# Reshaping a nanobody against lactoylglutathione lyase

The target is lactoylglutathione lyase from Lactococcus: MITLNVNSLVNAEIFWKTLGLEDEIALNEAPESVPQNLAVEVKHLKEIYDKVVDLGLALSPITATADHRQLFSFVGPEGNLFILIEQEQK

The starting nanobody, numbered sequentially along its chain: DVQLVESGGGSVQAGGSLRLSCAASGKTSSLYVMGWFRQAPGKEREGVAAGWTAIPVTYYADSVKGRFTVSLDNAENTVYLQMNSLKPEDTALYYCAATSKANYNDGNVNDYNYWGQGTQVTVSS

A model of the two together, with the target as the first chain:
Amino acid sequence: MITLNVNSLVNAEIFWKTLGLEDEIALNEAPESVPQNLAVEVKHLKEIYDKVVDLGLALSPITATADHRQLFSFVGPEGNLFILIEQEQK
Amino acid sequence: DVQLVESGGGSVQAGGSLRLSCAASGKTSSLYVMGWFRQAPGKEREGVAAGWTAIPVTYYADSVKGRFTVSLDNAENTVYLQMNSLKPEDTALYYCAATSKANYNDGNVNDYNYWGQGTQVTVSS
């Protein structure tokens, strides 16, 4: 589990719960933190992708790593870049 | 069973340039990030720069932004660090690092699971 430093704990808790990822990210309130690049392994990448599209956030197309894991990136509300990588089933 | 081999370290006067290279071999298709850390005497190992293999995302420590450039050659499984405008405080042992972990924070030494032996960079005034 990665730790994300956030300026607003309340807004971050709502955001990650909306994506269904509240159990995948630990939040730490740090009001003057700078944006980070973070990767998170997720089980339902396409479902989450559709939610990010519905939120109107800047995001990448879905692509794949050299070992064929699907991923996409998006910019969160505080400017952090998130890279979501689908959990390997095989 | 990934091996990382650095080259390109050395001594240079302040204001000079060096280019580090790190070639990966073995099970390289699982590497998601390749990058560079450094450790000066008496200091903790710190992240310098990193690049993602699958997307054009990079990370730089504030102390090197505008002076250092990280680049990847995926066909050769090689990461480079171009170091320009070098300062004495850049003197350190530079480590190539890579991760196959899908949970990762930029610059976090604990998220990298493959390491080179390090190459010394010395910048004299």

All structures and binding changes here are computed, not measured, and reflect how a structure prediction model rates each variant's interface.

## Around target Asn37

The first variant puts glutamate in place of Asp106, a CDR3 residue that rests against target Asn37 and hydrogen-bonds to it, including backbone to backbone. It ranks worse than the starting design, which remains the incumbent, the best design so far. Glutamate keeps the same contacts and charge, so its extra length may simply fit less comfortably.

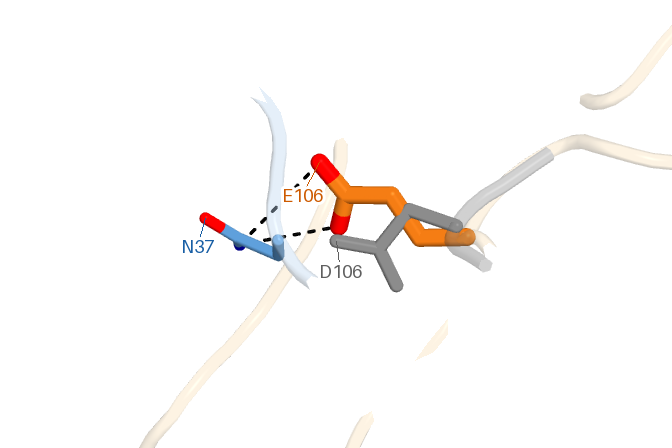
Glutamate in place of Asp106 beside target Asn37, with the old side chain gray, the new one orange and the target blue. Here and below, any dashes link polar atoms that lie close in one sampled model; the text follows the consensus of the predictions, so the two can differ.

In CDR2, methionine goes in place of Tyr59, which only grazes target Asn37. This variant is predicted to bind better and becomes the incumbent. The flexible methionine makes equally little contact with Asn37, so the contacts leave the gain unexplained.

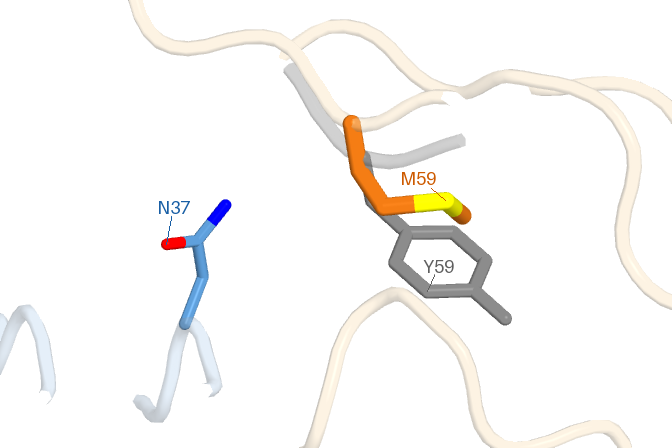
Methionine in place of Tyr59, near target Asn37.

## Target Ala39, Glu41 and Thr65

Tyrosine in place of Trp52 comes together with leucine in place of Tyr104. The tryptophan lies against target Asn37, Ala39 and Ile83, while Tyr104 covers Ala39 and pairs with its backbone. The variant ranks far worse, and the model cannot place it on the target with confidence. Shrinking both aromatic residues may remove too much packing, though neither substitution is isolated.

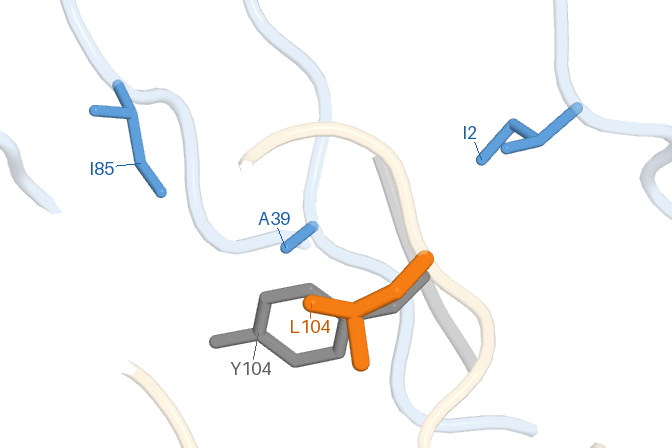
Leucine in place of Tyr104, with target Ile2, Ala39 and Ile85.

Next, glutamine goes in place of both Ala54, which touches target Thr65, and Met59, which brushes target Asn37. The pair underperforms in silico by a wide margin. Gln54 keeps Thr65 and bonds to the backbone of target Ala66, but binder Ser29 loses target Ala66 and Asp67, and binder Trp52 loses Asn37. The new hydrogen bond apparently does not repay the disturbance.

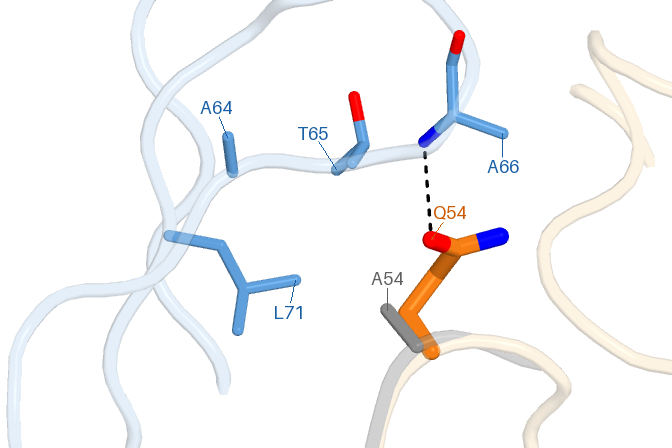
Glutamine in place of Ala54, with target Ala64, Thr65, Ala66 and Leu71.

Serine in place of Asn103 shortens a CDR3 residue that hydrogen-bonds to the backbone of target Glu41. The variant is predicted to bind more tightly and takes over as incumbent. Serine preserves the bond, while binder Trp52, Val57 and Asn105 gain contacts with target Leu38, Asn37 and Thr3, respectively. CDR1 gives up contacts along target Thr65 to Asp67. The smaller side chain may let the nanobody settle closer to the target's strands.

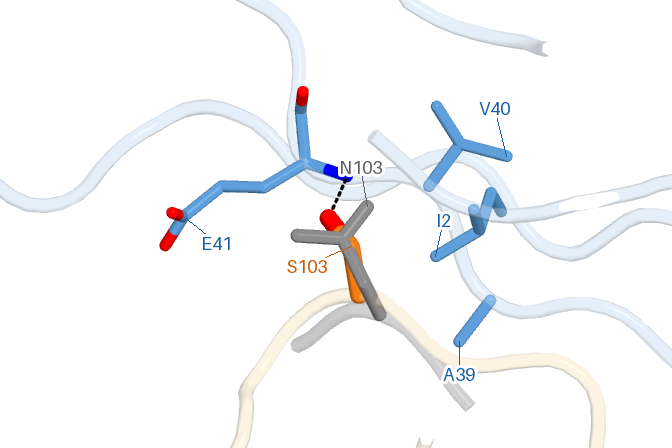
Serine in place of Asn103, with target Ile2, Ala39, Val40 and Glu41.

Isoleucine in place of Ala102, which skims target Ala39 and Glu41, is paired with phenylalanine in place of Tyr104, the backbone partner of Ala39. This combination ranks worse. Phenylalanine retains tyrosine's contacts, and isoleucine reaches target Glu41, Arg69 and Ile85. However, binder Trp52 loses target Leu38 and binder Asn105 loses target Thr3, suggesting that the nanobody has shifted.

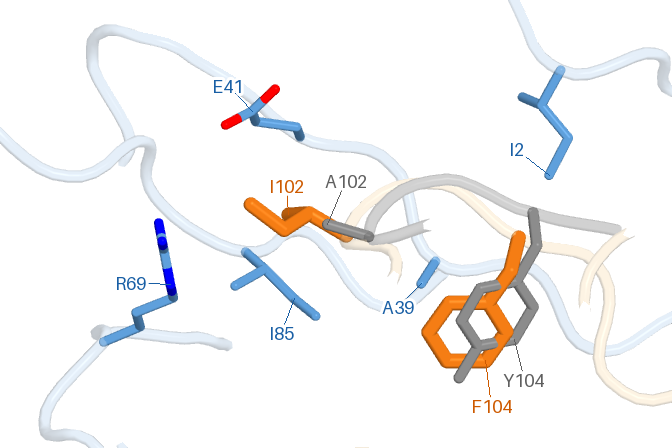
Isoleucine in place of Ala102 and phenylalanine in place of Tyr104, with target Ala39, Glu41, Arg69 and Ile85.

## CDR3 along the target's strands

Aspartate now goes in place of both Tyr104, on target Ala39, and Asn105, which touches target Leu38 and bonds to target Gln36 and the Thr3 backbone. The result is predicted to bind far more weakly, with no reliable bound arrangement. Adjacent negative charges are probably costly to bury, and aspartate's side chain cannot donate a hydrogen bond as asparagine's can.

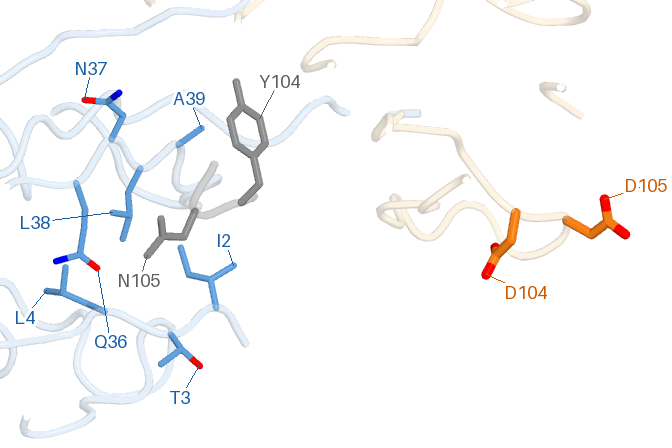
Aspartate in place of Tyr104 and Asn105, laid onto the incumbent's pose, with target Thr3, Gln36, Leu38 and Ala39.

Isoleucine in place of Ala102 returns alone, again replacing a light touch on target Ala39 and Glu41. It ranks far worse. The branched side chain meets target Glu41, Arg69 and Ile85, and binder Tyr32 gains target Thr65 and Asp67, so more contact need not mean a better fit. In this background the bulk may crowd the interface, and the earlier phenylalanine seems to have softened the penalty.

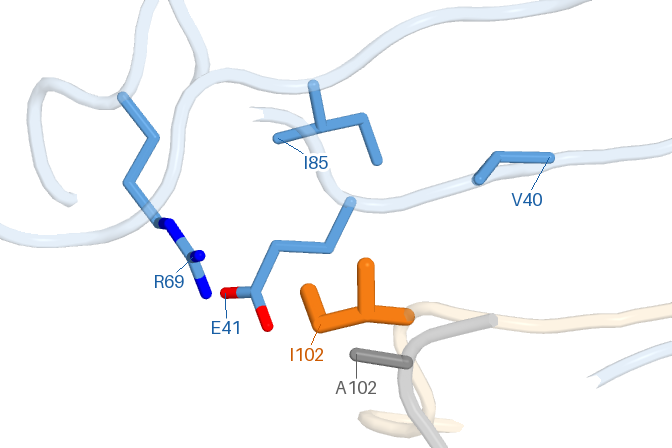
Isoleucine in place of Ala102, with target Val40, Glu41, Arg69 and Ile85.

Another variant combines phenylalanine in place of Tyr104 with glutamate in place of Asp106, the backbone partners of target Ala39 and Asn37. It ranks about level with the incumbent, which stays. Both positions keep their contacts, while CDR1 regains some and CDR2 loses others. Since glutamate alone was unfavorable in the starting design, phenylalanine may be compensating, and tyrosine's hydroxyl looks dispensable.

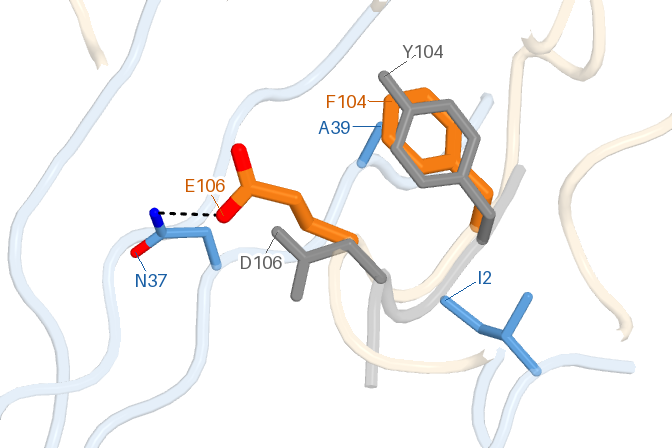
Phenylalanine in place of Tyr104 and glutamate in place of Asp106, with target Ile2, Asn37 and Ala39.

## The CDR2 tip and the area around target Glu41

Isoleucine in place of Thr53 and aspartate in place of Ala54 alter residues that have no consistent target contact in the incumbent. The variant outperforms it in silico, and both substitutions are carried forward. Ile53 still makes no lasting contact, Asp54 sits near the like charge of target Asp67, and binder Ser103 gains target Ile2. These contacts do not readily explain the gain, which might come from a change in loop shape.

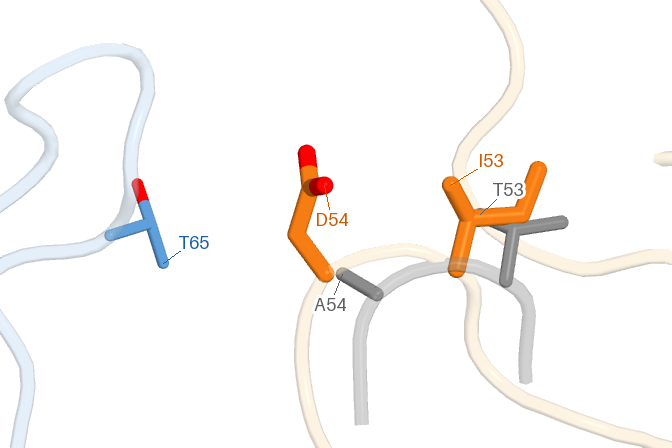
Isoleucine in place of Thr53 and aspartate in place of Ala54, near target Thr65.

Tryptophan goes in place of Ser103, which now touches target Ile2 and bonds to the target's Glu41 backbone. Predicted binding is far worse, and the model finds no convincing pose. Given that serine also beats asparagine here, space at this position is probably tight.

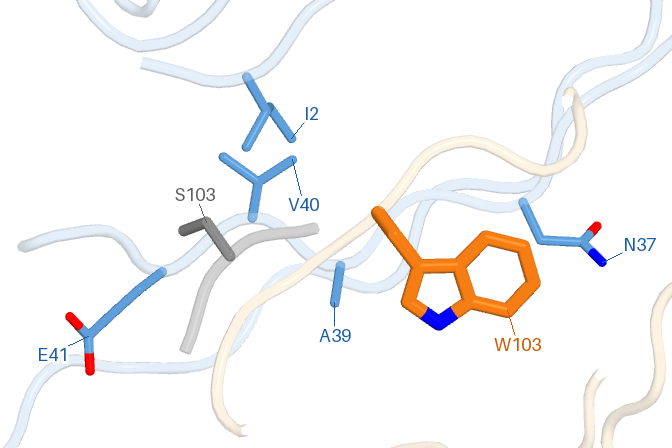
Tryptophan in place of Ser103, laid onto the incumbent's pose, with target Ile2, Ala39 and Glu41.

Phenylalanine in place of Ile55, which contacts target Thr65, Leu71 and Ile83, comes with isoleucine in place of Ala102, now resting on target Glu41. The pair ranks better and forms the new incumbent. Phe55 keeps Leu71 and Ile83, Ile102 touches only Glu41, binder Met59 reaches target Pro35, and binder Asp106 adds a bond to the backbone of target Asn37. The ring may suit the hydrophobic patch, and the altered CDR2 may let the previously harmful isoleucine sit differently, but neither substitution can take sole credit.

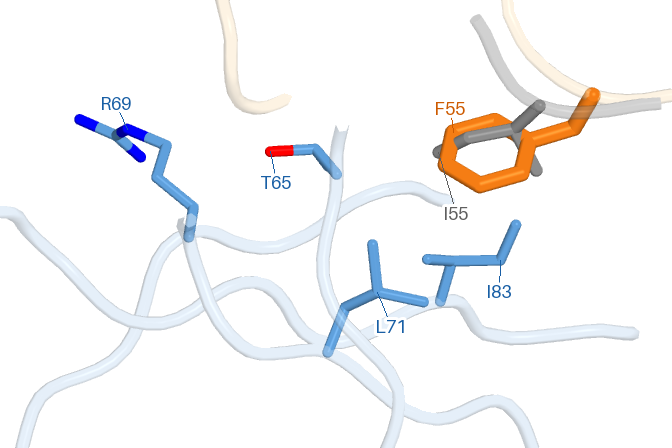
Phenylalanine in place of Ile55, with target Thr65, Arg69, Leu71 and Ile83.

## Near the target's N-terminal strand

Isoleucine in place of Asn108 changes a CDR3 residue in marginal contact with target Thr3. The variant underperforms heavily in silico and cannot be docked with confidence. So faint a contact does not account for this; perhaps asparagine supports the shape of CDR3.

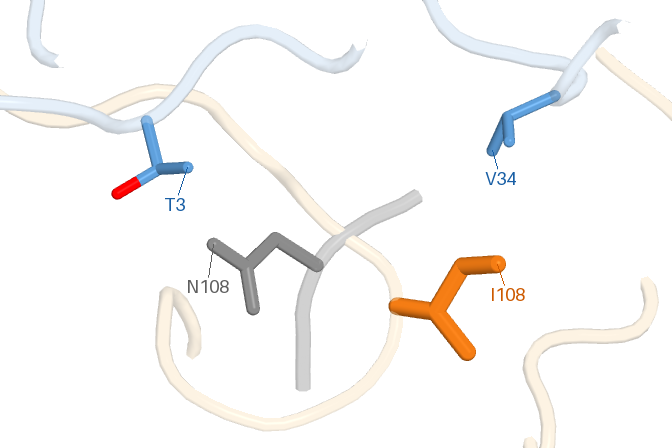
Isoleucine in place of Asn108, laid onto the incumbent's pose, with target Thr3 and Val34.

Arginine is tried in place of Tyr104, which still lies on target Ala39 and pairs with its backbone. Predicted binding is essentially unchanged, and tyrosine stays. Arginine makes both contacts, plausibly because backbone pairing needs no ring and its long hydrocarbon stem can cover alanine.

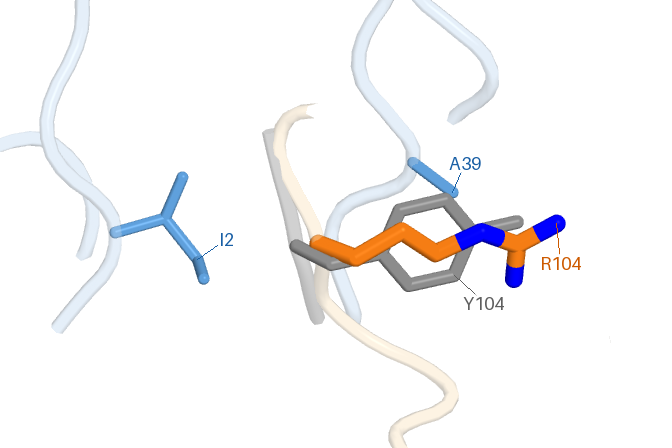
Arginine in place of Tyr104, with target Ile2 and Ala39.

Glycine in place of Thr58, whose backbone bonds to target Asn37, accompanies arginine in place of Ser103, the neighbor of target Ile2 and Glu41. This variant ranks far worse, and its placement is uncertain. Arginine may be too large, as tryptophan seemed to be, although glycine could also loosen CDR2.

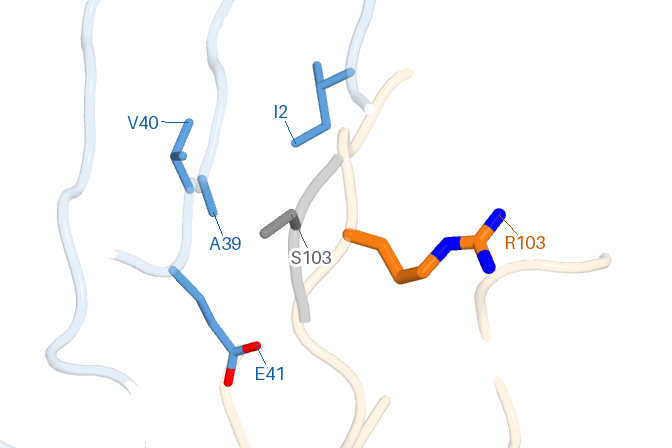
Arginine in place of Ser103, with target Ile2, Ala39, Val40 and Glu41.

## Target Leu71, Ile83 and the Asn37 loop

Leucine goes in place of Phe55, which covers target Leu71 and Ile83, and aspartate in place of Asn105, which engages target Thr3, Gln36 and Leu38. The variant is predicted to bind much more weakly. Leu55 loses Leu71, Asp105 loses the bond to the Thr3 backbone, and binder Trp52, Met59 and Asp106 also shed contacts. Both variants containing Asp105 fare poorly, hinting that the amide matters, though neither isolates it.

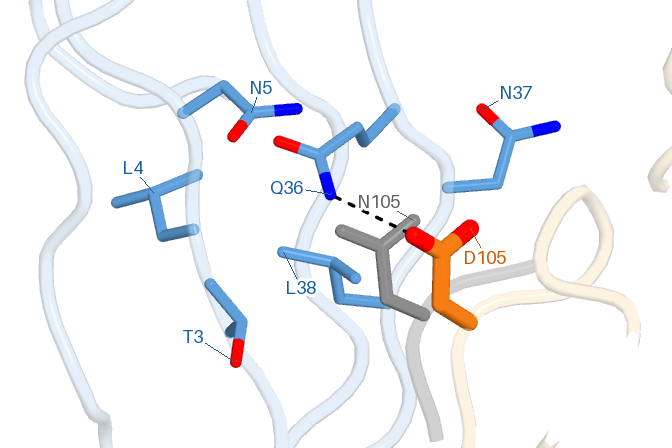
Aspartate in place of Asn105, with target Thr3, Gln36 and Leu38.

Alanine in place of Ile102, on target Glu41, is combined with glycine in place of Asp106, which packs and hydrogen-bonds with target Asn37. The pair ranks far worse, leaving no trustworthy pose. Earlier incumbents tolerate Ala102, so suspicion falls on the glycine, which removes a side chain and adds flexibility.

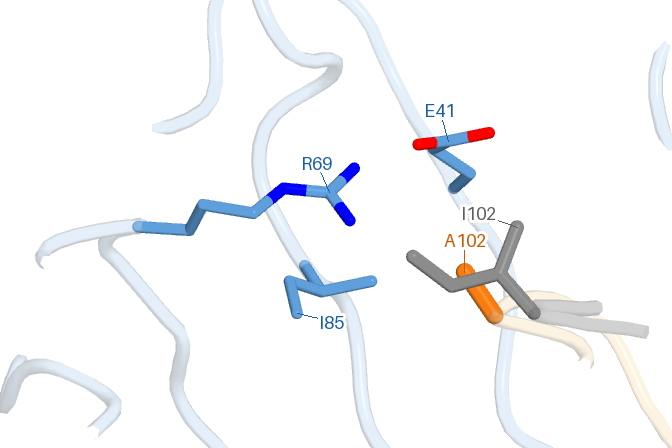
Alanine in place of Ile102, with target Glu41, Arg69 and Ile85.

Arginine in place of Phe55 brings a charge to the position touching target Leu71 and Ile83. It ranks about the same, so phenylalanine is retained. Arginine keeps Ile83, presumably through its stem, which suggests that neither the ring nor the Leu71 contact is essential.

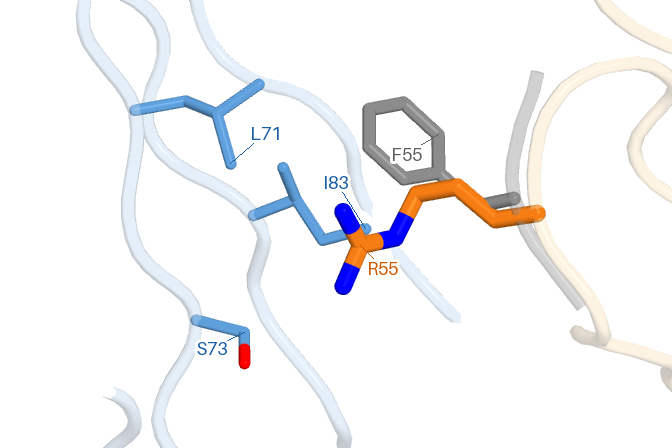
Arginine in place of Phe55, with target Leu71, Ser73 and Ile83.

## The whole interface

The best design carries Ile53, Asp54, Phe55, Met59, Ile102 and Ser103. Its interface is confidently modelled, and it is predicted to bind far better than the starting nanobody.

Its sequence: DVQLVESGGGSVQAGGSLRLSCAASGKTSSLYVMGWFRQAPGKEREGVAAGWIDFPVTMYADSVKGRFTVSLDNAENTVYLQMNSLKPEDTALYYCAATSKISYNDGNVNDYNYWGQGTQVTVSS

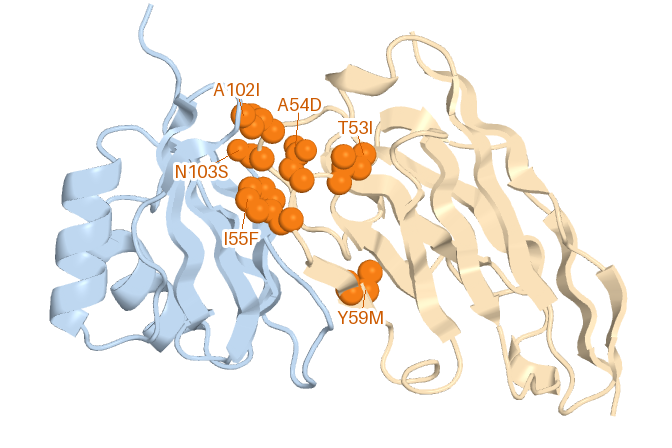
The final complex, with the target pale blue, the binder pale orange and the side chains that differ from the start as orange spheres.

The predictions favor a CDR3 that runs along target Asn37 to Glu41, pairing backbones through binder positions 104 and 106. They prefer a small polar serine at 103 and accept tyrosine, arginine or apparently phenylalanine at 104. Binder Asn105, bonded to target Thr3 and Gln36, and binder Asp106, on target Asn37, look worth keeping. Isoleucine at 102 appears in an improved design only alongside the altered CDR2.

In CDR2, the favored design spreads Trp52 over target Asn37 to Ala39 and Ile83, with phenylalanine or arginine at 55 also reaching Ile83. Binder Val57 meets target Leu81, the Thr58 backbone bonds to target Asn37, and Met59 rests on target Pro35. The predictions disfavor bulk at binder position 103 and isoleucine at 108. On the less certain evidence of paired substitutions, they also discourage shrinking Trp52, aspartate at 104 or 105, and glycine at 58 or 106.